# Substitutions in a minibinder against YcgL domain-containing protein DKT75_21625

The target is the YcgL domain-containing protein DKT75_21625 from Pseudomonadota.

Target sequence: MGNSVECHVYRSKFKKGMYIYLTKKDDFESIPEELRRRVGTLEFSFSFTLEESRKLMRYDTQEVIKQLQDSGFFLQMPPPETNFLDLNLHQSDGF

Starting binder sequence: MSIKERIERIIQKIRKVIRILRRFEKDLSDAMKSFVYRVADFVEEIEDKDGESEEEAKEDLSILMFYYDMLLIIIDDNPELKPYLKEVQ

This is the structural model for those sequences.
């Protein structure tokens, strides 16, 4: 069976473009406390199953699946307004 | 390709997918419909901007890329819409 994971997508009302995926709907306890503070109020958006074969423009799908399976959440962030280390250094995606 | 040109290109792709999703709106869950409308509103917000900074444009492009990924996922959840997706490519 191909590797896949259920994703329940939540939008941060605090930060435009910030979304969190949870493997269990409304299981906010799986999110580390300091991260919960950063994302603030979360609003449910929709659910889907993330298949291993799906290409994502900003992320390696297998890495996303692994984090969801290991931790129960995945943080989807926009690049920071100021120089954010990882996203600016990863500007290799020429899209 | 400049960031502005990349934004214009991805917006065109997003609009084609939104057109498909709105045409078959009855087949979408309320949650998926709400997301589609949110993306449409964001696209309009970007196109109404004037004098946007490079940092702001990078943030907008990143959000648009995420939205495009999610719209394609919504299409996959409604496989009868997949043949229409060729028009986006």
């Amino acid at each position: 069976m191909g590797n896949s994971v259920e994703c329940h997508v939540y939008r941060s009302k605090f930060k435009k473009g910030m979304y969190i995926y949870l493997t269990k709907k409304d299981d906010f306890e799986s999110i580390p406390e300091e991260l919960r503070r950063r994302v603030g109020t979360l609003e449910f958006s929709f659910s889907f199953t993330l298949e291993e074969s799906r290409k994502l423009m900003r992320y390696d799908t297998q890495e996303v699946i692994k984090q969801l399976q290991d931790s129960g959440f995945f943080l989807q962030m926009p690049p920071p307004e100021t120089n954010f280390l990882d996203l600016n250094l990863h500007q290799s995606d020429g899209f | 390709m400049s960031i502005k040109e990349r934004i214009e290109r991805i917006i065109q792709k997003i609009r084609k997918v939104i057109r498909i999703l709105r045409r078959f709106e009855k087949d979408l869950s309320d949650a998926m419909k709400s997301f589609v409308y949110r993306v449409a509103d964001f696209v309009e917000e970007i196109e109404d901007k004037d004098g946007e900074s490079e940092e702001e444009a990078k943030e907008d492009l990143s959000i648009l890329m995420f939205y495009y990924d999610m719209l394609l996922i919504i299409i996959d959840d409604n496989p009868e819409l997949k043949p229409y997706l060729k028009e986006v490519q």

Every structure and effect described here comes from a computed assessment of the interface, not from measurement.

## Candidate 1: I63R

The predicted effect of I63R on binding is steeply downward. In the starting design, our first template, Ile63 on binder helix 3 rests against the target's loop residues Lys16 and Gly17. With arginine there, the binder cannot be placed reliably, so there are no new contacts to compare. A long, positive side chain probably fits poorly beside a lysine. The template stays as it is.

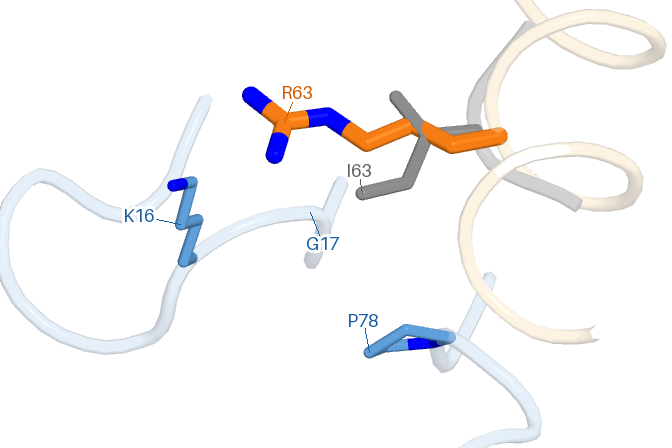
I63R beside target Lys16, Gly17 and Pro78, with the old side chain in gray, the new one in orange and target residues in blue. Here and below, any dashes link polar atoms that lie close in one sampled model; some don't hold up in repeat predictions, and the text doesn't count them.

## Candidate 2: M65E

Modelling M65E suggests better binding to the target. Met65 on helix 3 lies against the target's Met57, Arg58 and Phe95. Glutamate keeps the first two contacts, while binder Ser62 loses its hydrogen bond to Arg58. A negative charge may suit the surroundings of that arginine, but no salt bridge appears, so the contacts alone do not explain the gain. This candidate becomes the template.

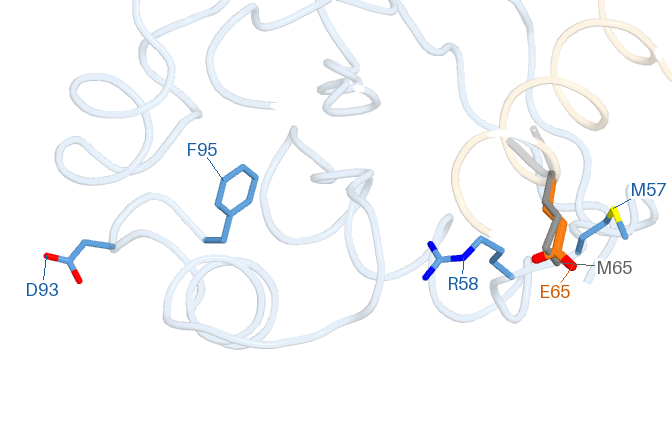
M65E with target Met57, Arg58, Asp93 and Phe95.

## Candidate 3: F42S and Y67E

Together, F42S and Y67E are expected to weaken the complex. On helix 2, Phe42 leans on target Lys16, whereas serine finds no lasting partner. On helix 3, Glu67 touches target Tyr19, as the tyrosine does, and hydrogen-bonds to it. Binder Ile63 also loses Lys16, while Glu65 gains a salt bridge to target Arg58. Removing two aromatic rings plausibly costs too much buried surface, though their effects cannot be separated. Neither substitution is kept.

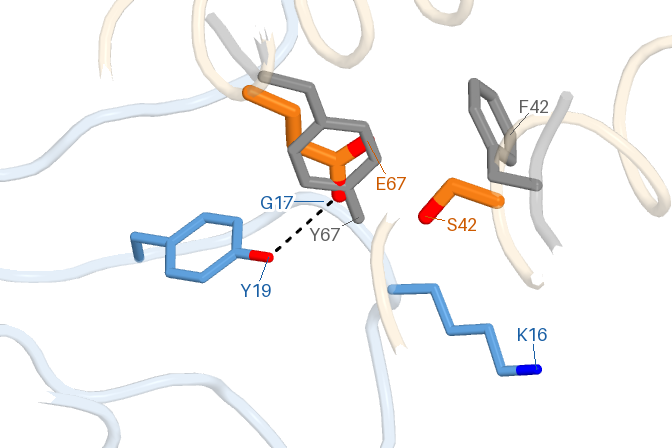
F42S and Y67E with target Lys16, Gly17 and Tyr19.

## Candidate 4: E65W

With E65W, the modelled binder holds the target far less tightly. Glu65 touches both Met57 and Arg58 of the target, but tryptophan touches only Met57. Contacts shift elsewhere too: binder Ile10 leaves Met57, Glu59 loses a salt bridge to target Lys15, and Lys49 approaches the like charge of target Lys16. Gains such as a salt bridge from binder Arg38 to target Glu43 do not compensate. The bulky ring seems to disturb how the whole binder sits, and Glu65 stays.

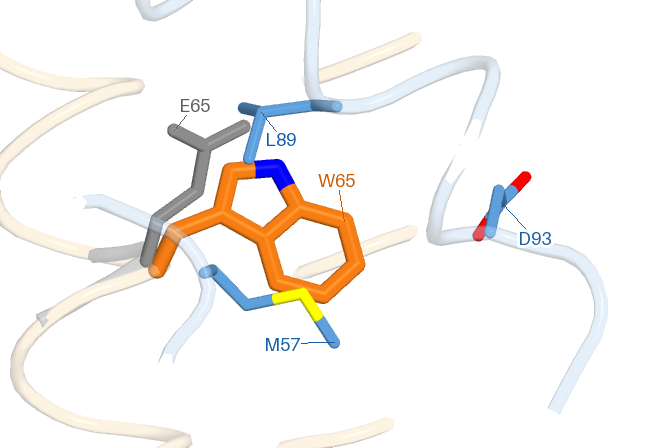
E65W, with the old binder laid onto the new pose, near target Met57, Leu89 and Asp93.

## Candidate 5: E45V and L72Y

For E45V with L72Y, predicted binding moves sharply downward. Glu45 on helix 2 forms a salt bridge with target Lys16, which valine cannot replace, and the bridge from binder Glu59 to target Lys15 also disappears. Position 72 on helix 3 only grazes target Arg54 as either leucine or tyrosine. Losing two charge pairs at one loop is a likely cause, although a cost from Tyr72 cannot be excluded. The template is unchanged.

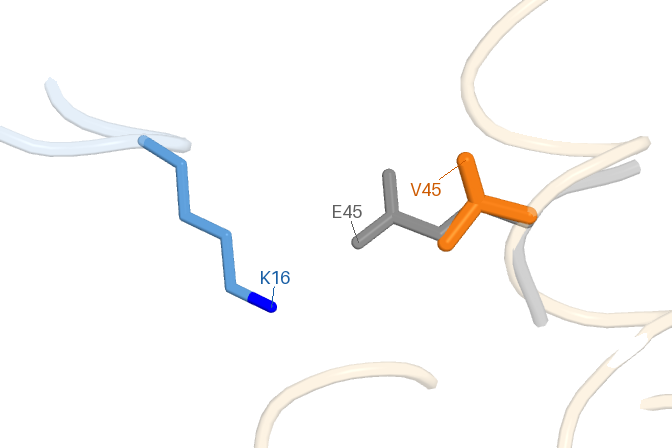
E45V beside target Lys16.

## Candidate 6: A31E

The computed result for A31E suggests better binding. Ala31 on helix 2 sits against Phe46 in a target strand, and glutamate does the same. Its longer side chain might cover more of the ring while leaving the charge in water, but no new contact accounts for the improvement. A31E joins M65E in the template.

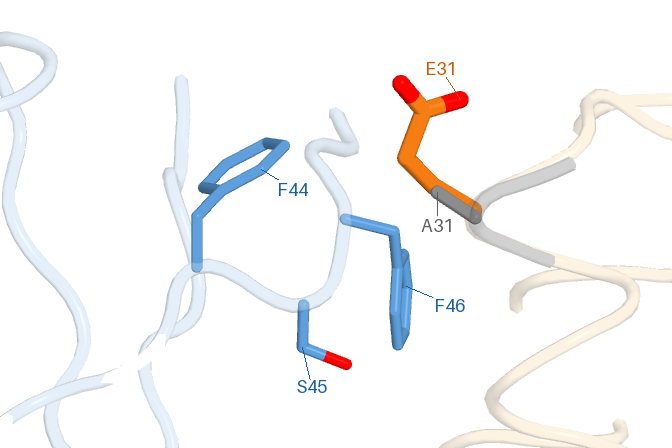
A31E with target Phe44, Ser45 and Phe46.

## Candidate 7: I20L and D77N

The pair I20L and D77N is expected to strengthen the complex. Position 20 on helix 1 has no persistent target contact in either form. Asp77 on helix 3 only brushes target Ser47 and Phe48, whereas asparagine settles against Phe48 and hydrogen-bonds to the backbone of Thr49. An amide can donate a hydrogen bond and is easier to bury than a carboxylate, which offers an explanation, though Leu20 may contribute indirectly. Both substitutions enter the template.

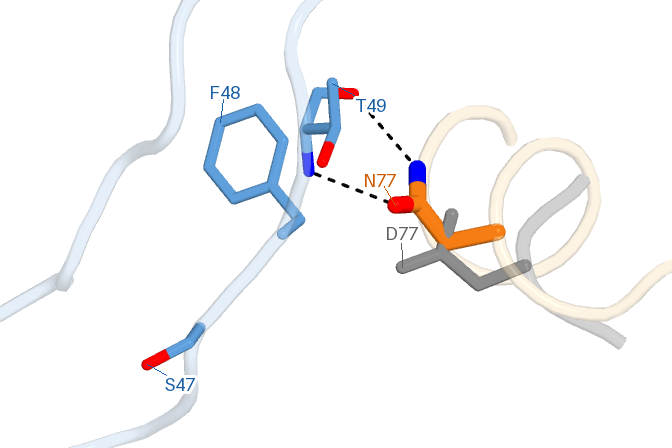
D77N with target Ser47, Phe48 and Thr49.

## Candidate 8: I73L

With I73L, the binder is predicted to bind less tightly. Either side chain at this helix 3 position touches target Phe48 and Arg54, and binder Glu65 even gains a salt bridge to target Arg58. The contacts therefore leave the loss unexplained. Isoleucine branches closer to the backbone than leucine and may simply fit this surface better. Ile73 is retained.

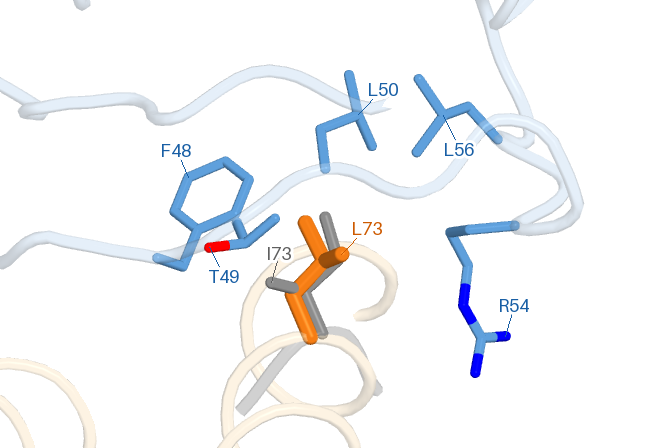
I73L among target Phe48, Thr49, Leu50, Arg54 and Leu56.

## Candidate 9: M32Q

M32Q moves predicted binding in no clear direction. Met32 on helix 2 rests on target Phe46, which the more polar glutamine hardly reaches. Binder Asn77 also loses its contacts with target Phe48 and Thr49. That these losses cost so little cautions against crediting the gain in candidate 7 entirely to the Asn77 contacts. The template keeps Met32.

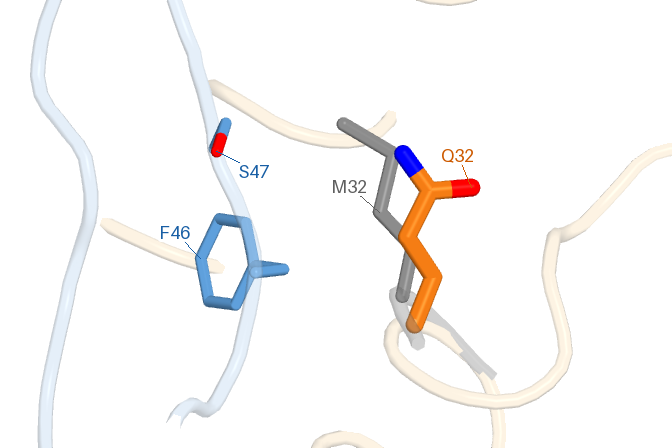
M32Q with target Phe46 and Ser47.

## Candidate 10: D69F

Modelling D69F suggests much poorer binding. Asp69 on helix 3 nestles against the target's loop residues Leu56 and Met57 and hydrogen-bonds to the Met57 backbone. The phenylalanine variant yields no trustworthy arrangement of the complex. Its ring cannot make that hydrogen bond and may also be too large for the site. Asp69 stays.

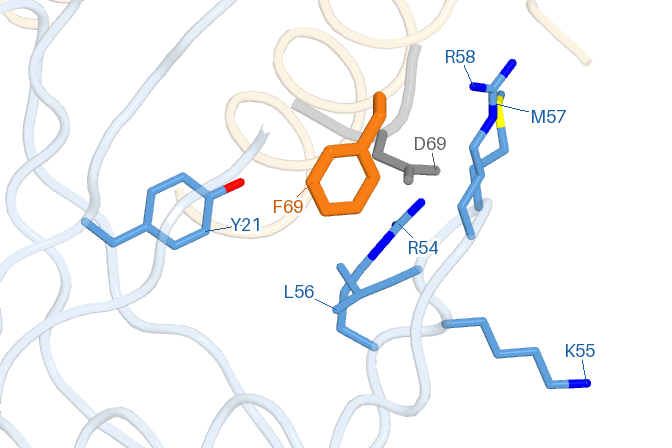
D69F with target Tyr21 and the loop from Arg54 to Arg58.

## Candidate 11: I10F

I10F is expected to leave the complex about as stable as before. Both isoleucine and phenylalanine reach from helix 1 to target Met57, although binder Tyr68 loses its own contact with that methionine. The larger ring may just trade one hydrophobic contact for another. The substitution is not carried forward.

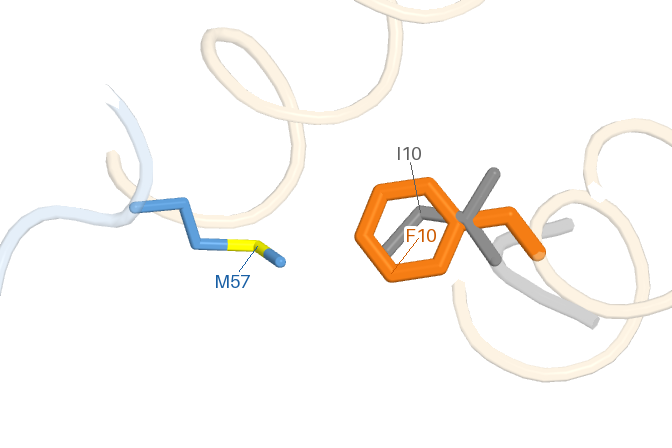
I10F beside target Met57.

## Candidate 12: I63K and N77Q

With I63K and N77Q, the modelled binder holds the target much less tightly. In the template, Ile63 touches target Lys16, Gly17 and Pro78, while lysine retains only Gly17. Gln77 stays on target Phe48 but lacks the hydrogen bond to Thr49. Binder Phe42 and Glu59 also lose their respective partners, Lys16 and Lys15. New contacts from binder Glu31 to target Ser45 and from Glu65 to Arg58 do not make up the difference.

Neither substitution is isolated here, but the result echoes I63R and suggests that this lysine-bearing loop disfavors a positive neighbor. Both are discarded.

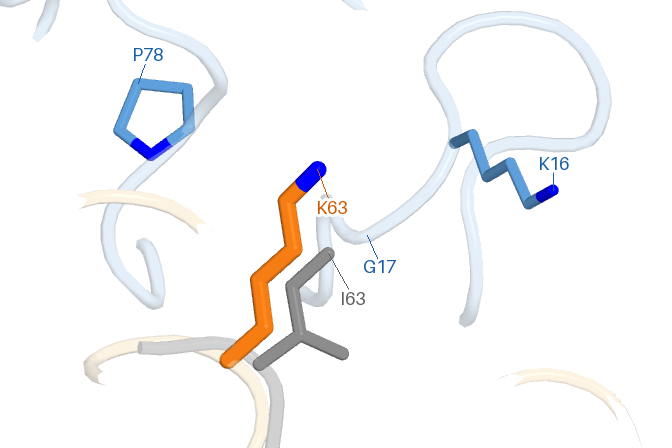
I63K with target Lys16, Gly17 and Pro78.

## Candidate 13: I74V

For I74V, the predicted direction of binding is downward. Ile74 on helix 3 touches target Phe46, and so does valine. With the partner unchanged, the reason is uncertain, but a side chain one carbon smaller probably covers the ring less fully. The template keeps Ile74.

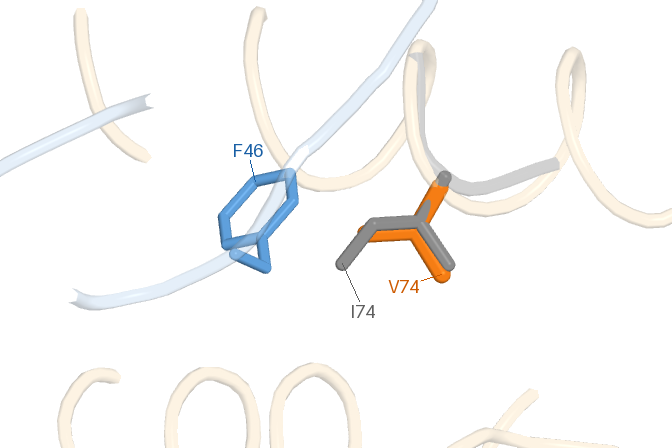
I74V beside target Phe46.

## Candidate 14: R38Q and S62P

The computed result for R38Q with S62P suggests poorer binding. Arg38 on helix 2 lies against the like-charged target Arg11, and glutamine exchanges that contact for a hydrogen bond to target Tyr19. Ser62 on helix 3 touches target Arg58, Pro78 and Pro79, while proline keeps only Arg58. Binder Glu45 and Glu59 both lose their salt bridges, and Glu59 also leaves Pro78. Proline may distort the helix enough to outweigh any relief of repulsion, though Gln38 could share the blame. Neither is adopted.

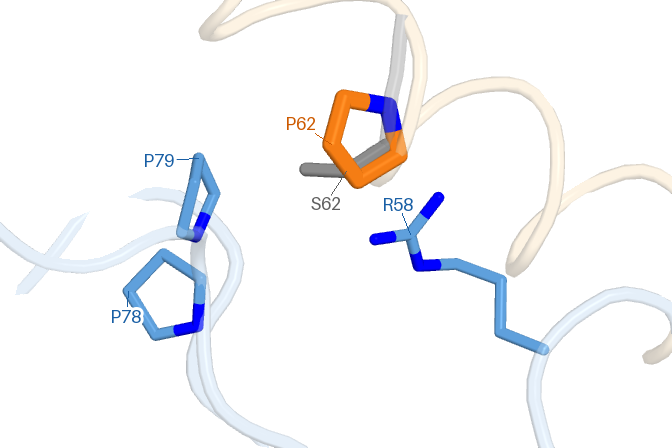
S62P with target Arg58, Pro78 and Pro79.

## Candidate 15: S62A and D69P

Combined, S62A and D69P are expected to weaken the complex. Ala62 keeps the serine's contacts with target Arg58 and Pro79 but loses Pro78. Pro69 still meets target Leu56 and Met57, without the aspartate's hydrogen bond to the backbone, and binder Glu65 gains a salt bridge to Arg58. As with D69F, the missing hydrogen bond is a plausible cause, but strain in helix 3 or the change at position 62 could also matter. The template stands.

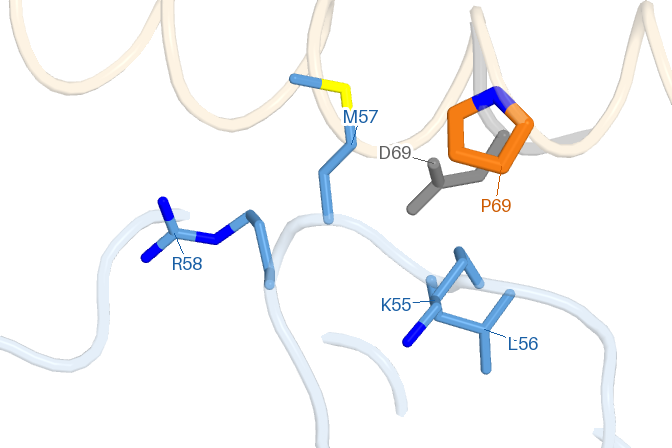
D69P with target Lys55, Leu56, Met57 and Arg58.

## Candidate 16: D76N

With D76N, the binder is predicted to bind less tightly. Asp76 on helix 3 forms a salt bridge with target Arg54, whereas neutral asparagine scarcely reaches it. The binder's neighboring Asn77 also loses target Phe48 and Thr49. The charge appears to matter here, although the same exchange one position along is part of a gain, so a substitution must be judged by what it faces. Asp76 is retained.

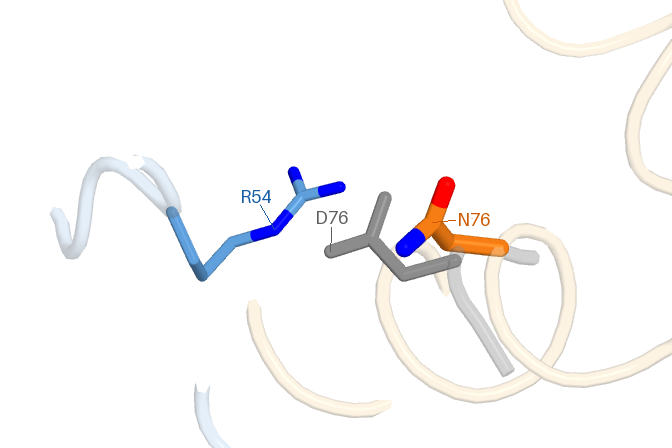
D76N beside target Arg54.

## The final design

The best design overall is candidate 7, which carries I20L, A31E, M65E and D77N. It is predicted to bind far better than the starting design, and its interface is modelled with confidence.

Final binder sequence: MSIKERIERIIQKIRKVIRLLRRFEKDLSDEMKSFVYRVADFVEEIEDKDGESEEEAKEDLSILEFYYDMLLIIIDNNPELKPYLKEVQ

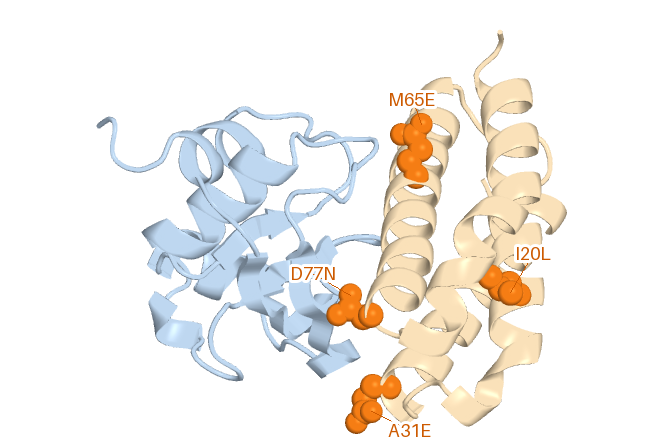
The whole final complex, with the target in pale blue, the binder in pale orange and the side chains changed by I20L, A31E, M65E and D77N as orange spheres.

## What this target wants from a binder

The predictions favor an interface carried by helix 3 and supported by helix 2, with mostly hydrophobic side chains over the target's aromatic strand residues. Binder Phe35, Phe66, Tyr67 and Met70 together cover target Tyr19, Tyr21, Phe46 and Phe48, though none of the four is varied alone. Beside them, isoleucine is preferred to leucine at position 73 and to valine at 74.

Around the target's basic loops, the predictions favor acidic binder residues: Glu65 by Arg58, Asp76 by Arg54 and, on less direct evidence, Glu45 by Lys16 and Glu59 by Lys15. They also favor Asp69 for reaching the target's Met57 backbone, uncharged Ile63 against Lys16 and Gly17, and Glu31 beside Phe46. Asn77 is supported only in combination with Leu20, while positions 10 and 32 each tolerate the one alternative tried.

The changes to avoid, by these predictions, are positive charge at position 63, large aromatic rings at 65 or 69, and loss of the charge at 76. Paired substitutions add tentative warnings against proline at 62 or 69 and against removing the rings at 42 and 67 together.